The binding site on this protein asks a binder to do several jobs at once. Greasy side chains, such as F11, L165 and V169, need to be covered by other greasy groups. Close by are charged residues, E35 and E157 on one side and R160 on another, which reward opposite charge and punish like charge. Between them run loops whose backbone offers hydrogen bonds to any side chain that can reach.

The target is a bacterial methylated-DNA--[protein]-cysteine S-methyltransferase, a member of a family that repairs alkylated DNA by moving the alkyl group onto one of its own cysteines. The binder is an 87-residue minibinder that meets it mainly through two helices. Nothing described here has been made or tested in a laboratory: the structures and the effects on binding are all computed predictions.

Target sequence: MNVKTVNRTPFGPVALAWSGEANGPLITRVLIASENSSAENRAAKLYPHVAASSCRDVDQVADRIAAFLDGSAVAFSLDLLALDLCGTFREKVLRATHGIARGRVATYGGLAAHVGCPGGARAVGNAMATNLFPLIVPCHRVIRADLSLGSYGGGAEMKRGLLALEGVVPDARGQAPETQVVFGGR

Starting binder, the first template: QGEGDLTPEERRERERQKDRINLFYLKLAIRTYRRFIPRAIRQIREARREGREAEARRLERYLARLRRELEEYKRAKERAKEKIRRS

This is the structural model for those sequences.
């Protein structure tokens, strides 16, 4: 298992966990800081013996993450992600989440309806809470039905900052602008 | 809370990181509001030109709210900068 680190972002370091496969690299995890731990500490606990290895394709994904976190409009491919290991429903939700454009948001229920599971807001919430590929799959763009931001694995500050980076700034009541909702607006 | 295994130094660094992220957010919020304000002004002018007075009045209330919130973000930014300086 290999780890590529993106240093010096406005949101702290980000780590990419990847393995070399016969068909090229496979990204198995994107690590951001959690409430209790830095991205570096999380990576060190999961992968205590990181191999001294590099990969041009993974380095390019790391460069895109750095540009994204610096405010650039960056598109991420899903091609290198281990999505098929997530199970059918979770993969479907993550692919739909990837389709939420920069500067737009979806509610959990709206995204559930979009993937053919109306009433499945809780299941979508679980898929977002366990998203192994934050940033590339933009779970920060999925919010509550009342348009409040809700929780995020990287913490409330990071969710708010990522949305603001993309031009989504909550109002005084903490609600995202309704005009920026693509699924689950009024 | 919920830092579990963090040393005191790791806790301090985690809090400094959150403070830096919050300052970055406030800078972005200010930048965003500075784009919204000219747009609202243009919308008010267009509504008035077309005789849509009720819409123009709603947009004027919205513009006043944007200006108040922008000033609040500016003050919050200065407090956040001071907090980081002290840390």
């Amino acid at each position: 298992m290999n780890v590529k680190t993106v240093n010096r972002t406005p949101f702290g370091p980000v780590a990419l966990a990847w393995s070399g496969e016969a068909n090229g690299p496979l990204i198995t995890r994107v690590l951001i800081a959690s409430e209790n731990s830095s991205a570096e500490n999380r990576a060190a606990k999961l992968y205590p013996h990181v191999a001294a290895s590099s990969c041009r394709d993974v380095d390019q994904v790391a460069d895109r993450i750095a540009a994204f976190l610096d405010g650039s409009a960056v598109a991420f491919s899903l091609d290198l992600l281990a999505l098929d290991l997530c199970g059918t429903f979770r993969e479907k939700v993550l692919r739909a989440t990837h389709g939420i454009a920069r500067g737009r948001v979806a509610t959990y229920g709206g995204l559930a309806a979009h993937v053919g599971c109306p009433g499945g807001a809780r299941a979508v919430g679980n898929a977002m809470a366990t998203n192994l590929f934050p940033l590339i799959v933009p779970c920060h763009r999925v919010i509550r039905a009342d348009l409040s931001l809700g929780s995020y694995g990287g913490g409330a500050e990071m969710k708010r900052g990522l949305l603001a980076l993309e031009g989504v700034v909550p109002d005084a009541r903490g609600q995202a602008p309704e005009t920026q909702v693509v699924f689950g607006g009024r | 809370q919920g830092e579990g295994d963090l040393t005191p130094e790791e806790r301090r660094e985690r809090e400094r990181q959150k403070d830096r992220i919050n300052l970055f957010y406030l800078k972005l919020a200010i930048r965003t509001y500075r784009r919204f304000i000219p747009r609202a002004i243009r919308q008010i002018r267009e509504a008035r030109r077309e005789g849509r007075e009720a819409e123009a009045r709603r947009l004027e209330r919205y513009l006043a709210r944007l200006r108040r919130e922008l000033e609040e973000y500016k003050r919050a930014k200065e407090r956040a900068k001071e907090k980081i300086r002290r840390s």

## Mutant 1: T32V

The substitution is T32V, on the binder's helix 1. Predicted affinity is far lower, so the template stays. In the template, T32 packs against the target's V169. The model settles on no reliable placement for the mutant, so there are no new contacts to compare. Valine is close to threonine in size and greasier, and the old contact alone does not explain so large a loss.

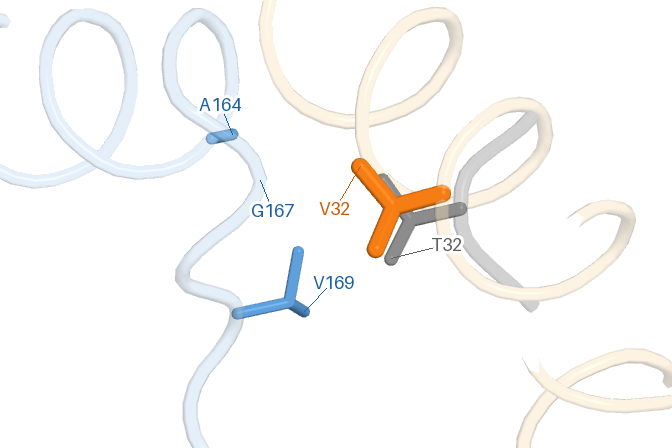
T32V in close-up, with the old side chain gray, the new one orange, and the target's A164, G167 and V169 blue. In every panel, a dashed line is a polar contact in that particular model; some don't hold up in repeat predictions, and the text doesn't count them.

## Mutant 2: R14H with L28I

Two helix 1 substitutions come together, R14H and L28I. The mutant is less likely to bind, by the model, and the template is kept. R14 hydrogen-bonds through its side chain to the backbone of the target's S34, while L28 packs on A164 and L165. With no dependable pose for the mutant, neither change can be singled out. Histidine is shorter than arginine and may not reach the loop as well.

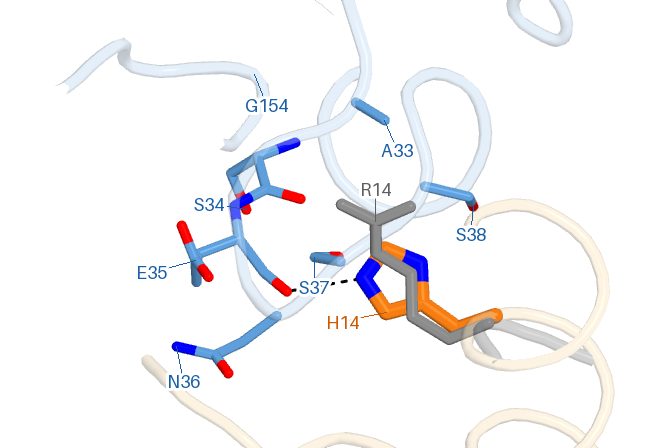
Close-up of R14H beside the target's S34, E35, N36 and G154.

## Mutant 3: K18D

K18D replaces a positive side chain on helix 1 with a negative one. It is expected to hurt binding badly, and the template does not change. K18 forms a salt bridge with the target's E35 and also packs on E157. The mutant has no trustworthy pose, but the likely reason is charge: an aspartate here would face two acidic residues.

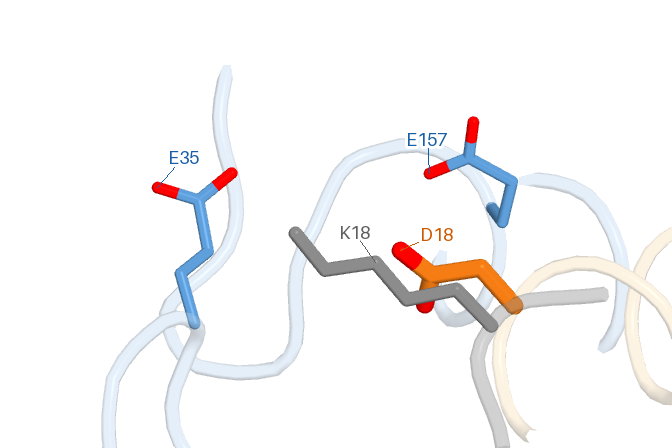
Close-up of K18D with the target's E35 and E157.

## Mutant 4: N22Y with Y33F

This mutant carries N22Y and Y33F, both on helix 1. The modelled interaction gets weaker, and the template stays. N22 hydrogen-bonds to the target's R160, whereas Y22 makes only slight contact with it. F33 still packs on V169, as Y33 does. The lost hydrogen bond is a plausible cause, though the two substitutions were not separated.

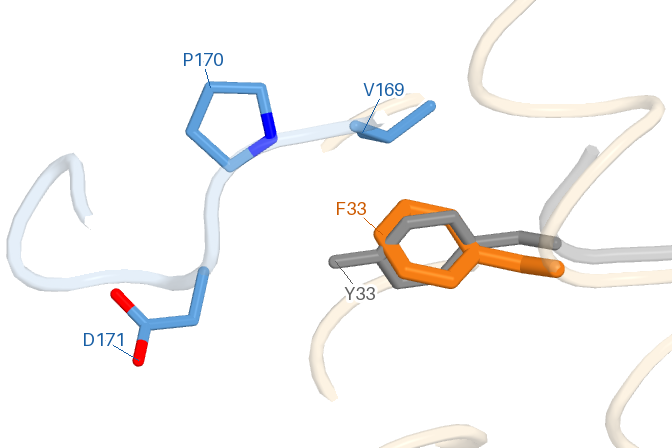
Close-up of Y33F with the target's V169, P170 and D171.

## Mutant 5: E69D

E69D shortens an acidic side chain on helix 2 and keeps its charge. Predicted affinity is higher, and this mutant becomes the template. E69 hydrogen-bonds to the backbone of the target's A172; in the mutant's model, D69 only grazes D171 and A172. The contacts therefore do not account for the gain.

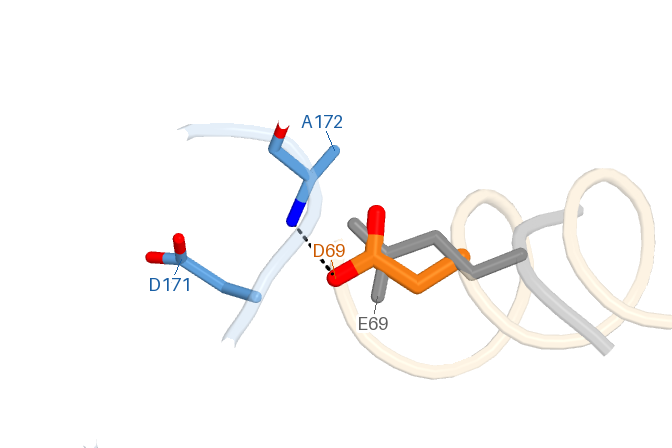
Close-up of E69D with the target's D171 and A172.

## Mutant 6: G4W

G4W puts a large aromatic side chain in the binder's N-terminal loop. By the model, binding is about as likely as before, and the template is retained. Neither G4 nor W4 holds a steady contact with the target. Elsewhere, the binder's R65 no longer sits near the target's like-charged R173, with no visible benefit. Bulk that finds no partner probably adds little.

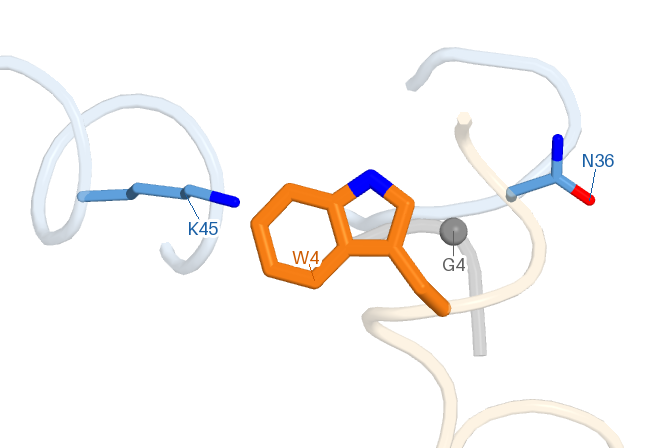
Close-up of G4W with the target's N36 and K45.

## Mutant 7: I21F with Y25D

I21F and Y25D are made together on helix 1. The result is a large predicted loss, and the template stands. I21 packs on the target's F11 and E157, and Y25 on R160, G161 and A164. In the mutant the whole binder shifts to a different pose: F21 has no lasting contact, and D25 forms salt bridges with the target's R29 and R42. The new charge may favor those arginines over the original site, but the pair cannot be untangled.

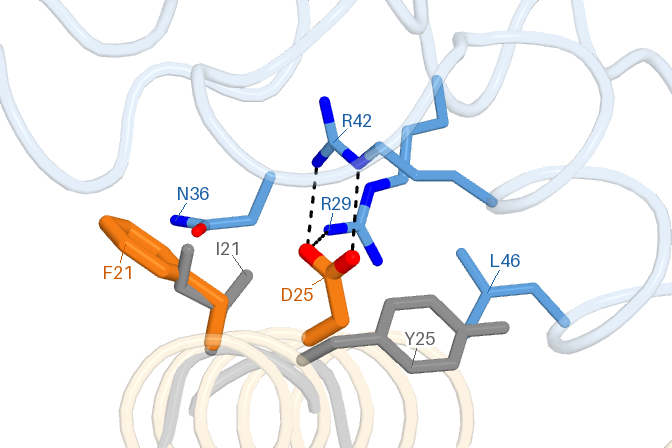
Close-up of Y25D and I21F, the old binder laid onto the new pose, with the target's R29, N36, R42 and L46.

## Mutant 8: I21L

I21L swaps one greasy side chain on helix 1 for another of the same size. Predicted affinity is essentially unchanged, and the template is not replaced. L21 packs on the target's F11 and E157 just as I21 does, which fits the flat result. The nearby like charges of the binder's R65 and the target's R173 are no longer close, again with no clear effect.

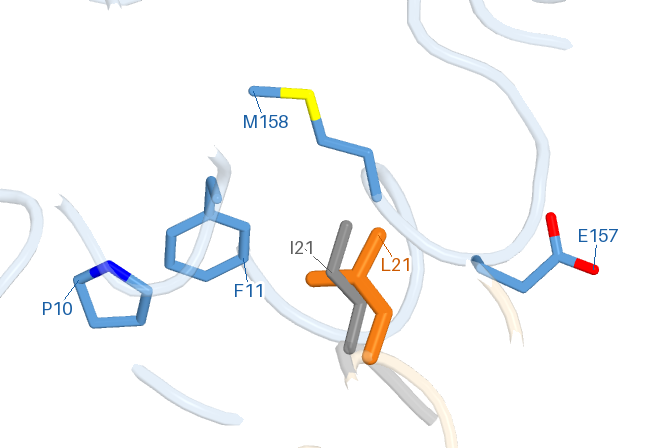
Close-up of I21L with the target's P10, F11, E157 and M158.

## Mutant 9: Y33K

Y33K trades an aromatic ring on helix 1 for a charged chain. The substitution is expected to hurt, and the template remains. In the current template, Y33 packs on the target's V169 and its side chain hydrogen-bonds to the backbone of P170. K33 makes only faint contact with either. A charged chain is probably a poor cover for greasy V169.

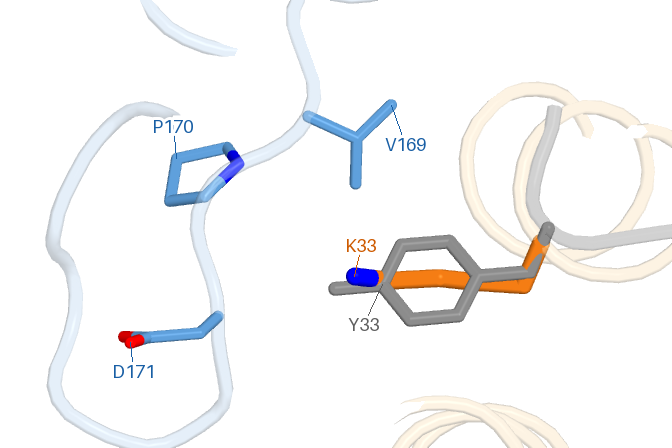
Close-up of Y33K with the target's V169, P170 and D171.

## Mutant 10: Y25F

Y25F removes a single hydroxyl from helix 1. The modelled interaction gets stronger, and the mutant is the new template. Y25 packs on the target's R160, G161 and A164; F25 keeps all three and also reaches V169 and P170. A ring without its polar group probably suits this largely greasy surface better.

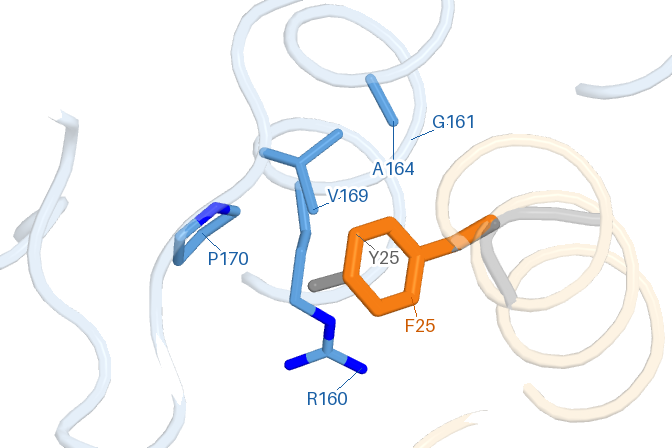
Close-up of Y25F with the target's R160, G161, A164, V169 and P170.

## Mutant 11: Q1L with Y33T

Q1L, at the binder's N-terminus, is paired with Y33T on helix 1. This mutant is less likely to bind, by the model, so the template holds. Residue 1 has no steady contact before or after. Y33 packs on the target's V169 and hydrogen-bonds to the backbone of P170, while T33 barely meets V169, and the binder's F25 loses its packing there too. Threonine's small size may leave V169 poorly covered.

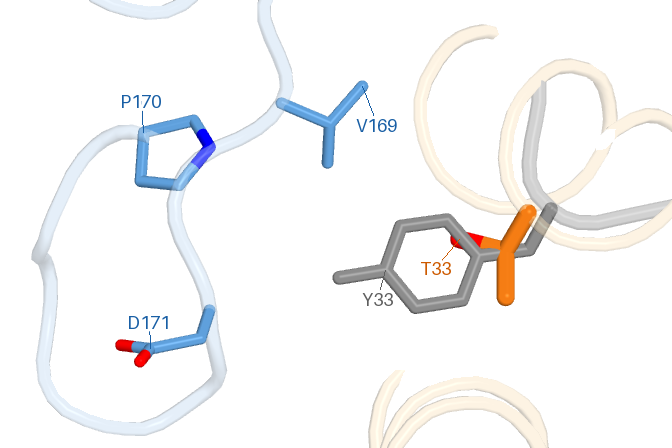
Close-up of Y33T with the target's V169, P170 and D171.

## Mutant 12: G4M with K18F

G4M in the N-terminal loop is combined with K18F on helix 1. Predicted affinity drops sharply, and the template is unchanged. K18's salt bridge with the target's E35 and its packing on E157 give way to F18 packing on E35 alone. M4 merely brushes K45, where G4 brushed N36. The binder's R14 gains packing on E35, N36 and S37 but loses its hydrogen bond to the backbone of G154, and D69 loses its own to A172. Losing the positive charge beside two acids is a likely contributor.

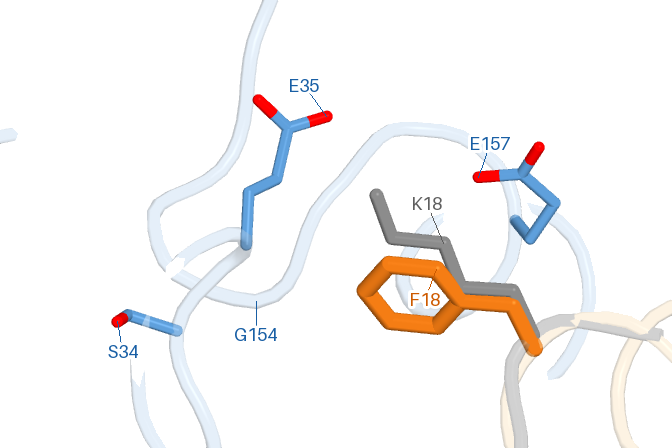
Close-up of K18F with the target's S34, E35, G154 and E157.

## Mutant 13: R14H with Y73E

R14H on helix 1 is joined by Y73E on helix 2. A large predicted loss follows, and the template is kept. R14 hydrogen-bonds to the backbone of the target's S34 and G154; Y73 packs on V169 and hydrogen-bonds to the backbone of P170. No reliable pose emerges for the mutant, so blame cannot be divided. Glutamate does lack the ring that covers V169.

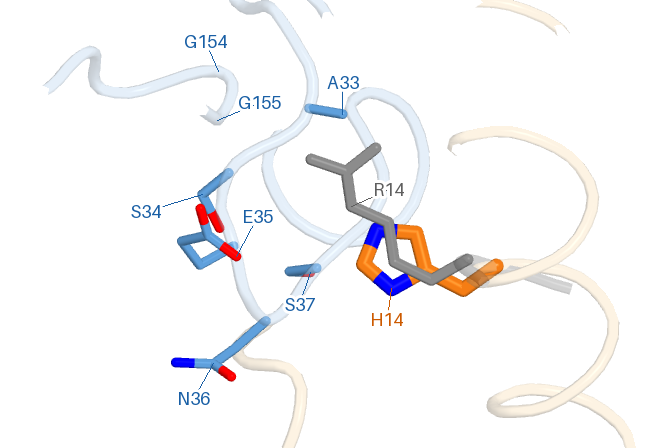
Close-up of R14H, laid onto the earlier design's pose, with the target's S34, E35, N36 and G154.

## Mutant 14: R14K with T32V

R14K and T32V are both on helix 1. The modelled interaction weakens, and the template stays. R14's hydrogen bonds to the backbone of the target's S34 and G154 are replaced by one from K14 to the backbone of E35, with packing on E35. V32 packs on G167 as well as V169. Elsewhere, Y33 loses its hydrogen bond to P170, and D69 loses its contacts with A172. Lysine has fewer hydrogen-bonding groups than arginine, which may matter, but the two effects are not separated.

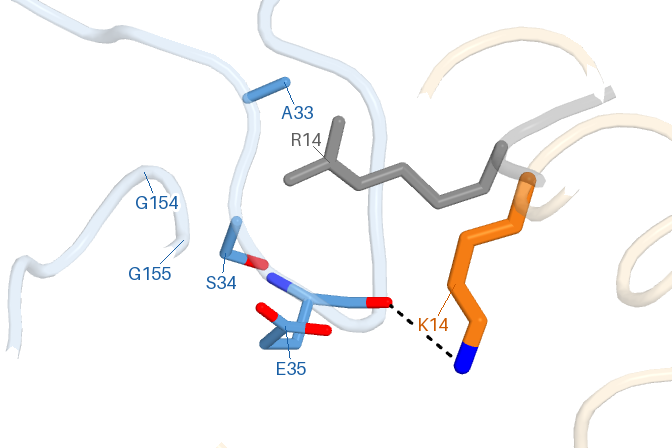
Close-up of R14K with the target's A33, S34, E35 and G154.

## Mutant 15: F24L with I84V

F24L on helix 1 comes with I84V on helix 2. The pair is expected to help, and it becomes the template. F24 packs on the target's P10, F11 and L165, but L24 packs only on F11. Residue 84 has no steady contact in either version. The binder's Y73 gains a hydrogen bond to the backbone of D171, while F25 loses packing on G161 and Y33 its hydrogen bond to P170. This mixed tally does not explain the gain, and neither substitution can claim it.

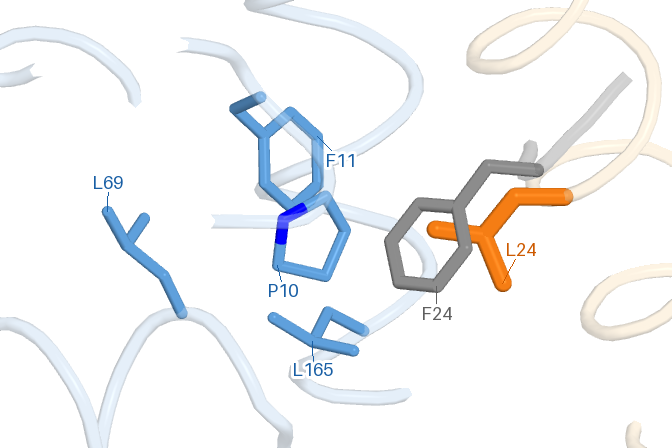
Close-up of F24L with the target's P10, F11, L69 and L165.

## Mutant 16: I21D with Y33K

I21D and Y33K are made together on helix 1. The mutant is far less likely to bind, by the model, and the template stays. I21 packs on the target's F11 and E157, and Y33 on V169. The mutant has no dependable pose. Aspartate would set a negative charge beside greasy F11 and acidic E157, a probable part of the trouble, alongside the lysine.

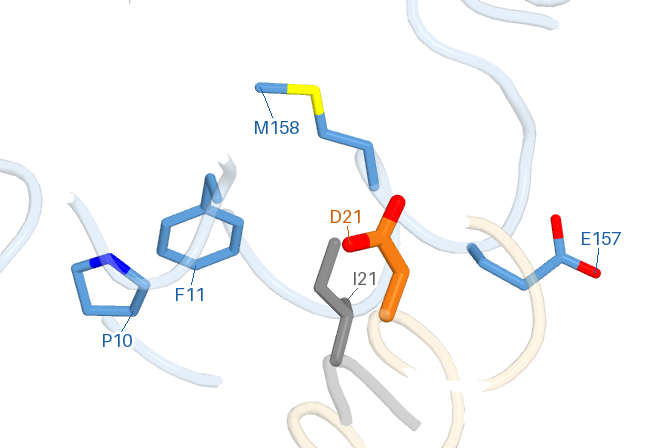
Close-up of I21D with the target's P10, F11, E157 and M158.

## The best design

The best design overall is the template set by F24L with I84V, which also carries E69D and Y25F. Its predicted affinity is far higher than the starting binder's.

Final binder: QGEGDLTPEERRERERQKDRINLLFLKLAIRTYRRFIPRAIRQIREARREGREAEARRLERYLARLRRDLEEYKRAKERAKEKVRRS

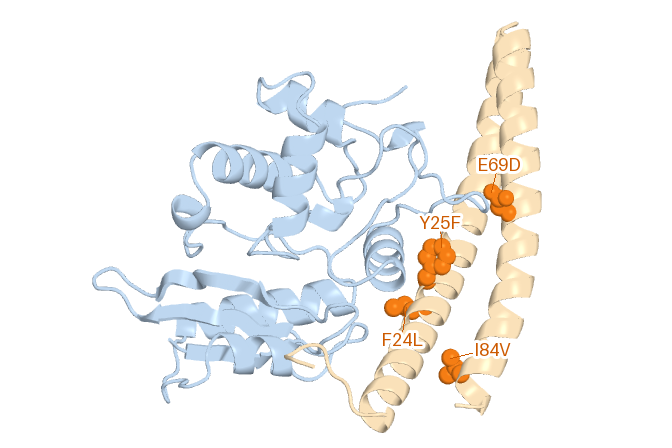
The whole final complex, target pale blue and binder pale orange, with the side chains that differ from the start as orange spheres.

## What this target wants

The predictions favor a binder whose helix 1 carries most of the interface. Position 18 wants a positive side chain facing the target's E35 and E157; the acidic and aromatic replacements both did badly, the latter alongside another change. Position 21 wants a greasy side chain against F11, and isoleucine and leucine serve equally well. Position 25 favors phenylalanine, which spreads over R160, A164, V169 and P170.

Position 33 favors tyrosine over V169. Lysine alone was worse there, and threonine and phenylalanine were worse in company. Threonine is the safer choice at 32, though the contacts do not say why. Arginine at 14, asparagine at 22, leucine at 28 and tyrosine at 73 look worth keeping, but each was changed only alongside another residue, so that advice is tentative. On helix 2, aspartate is favored over glutamate at 69, and leucine at 24 is acceptable at least together with valine at 84.

What the predictions advise against is negative charge near E35 and E157, charged side chains where V169 needs covering, and the expectation that added bulk in the N-terminal loop will help.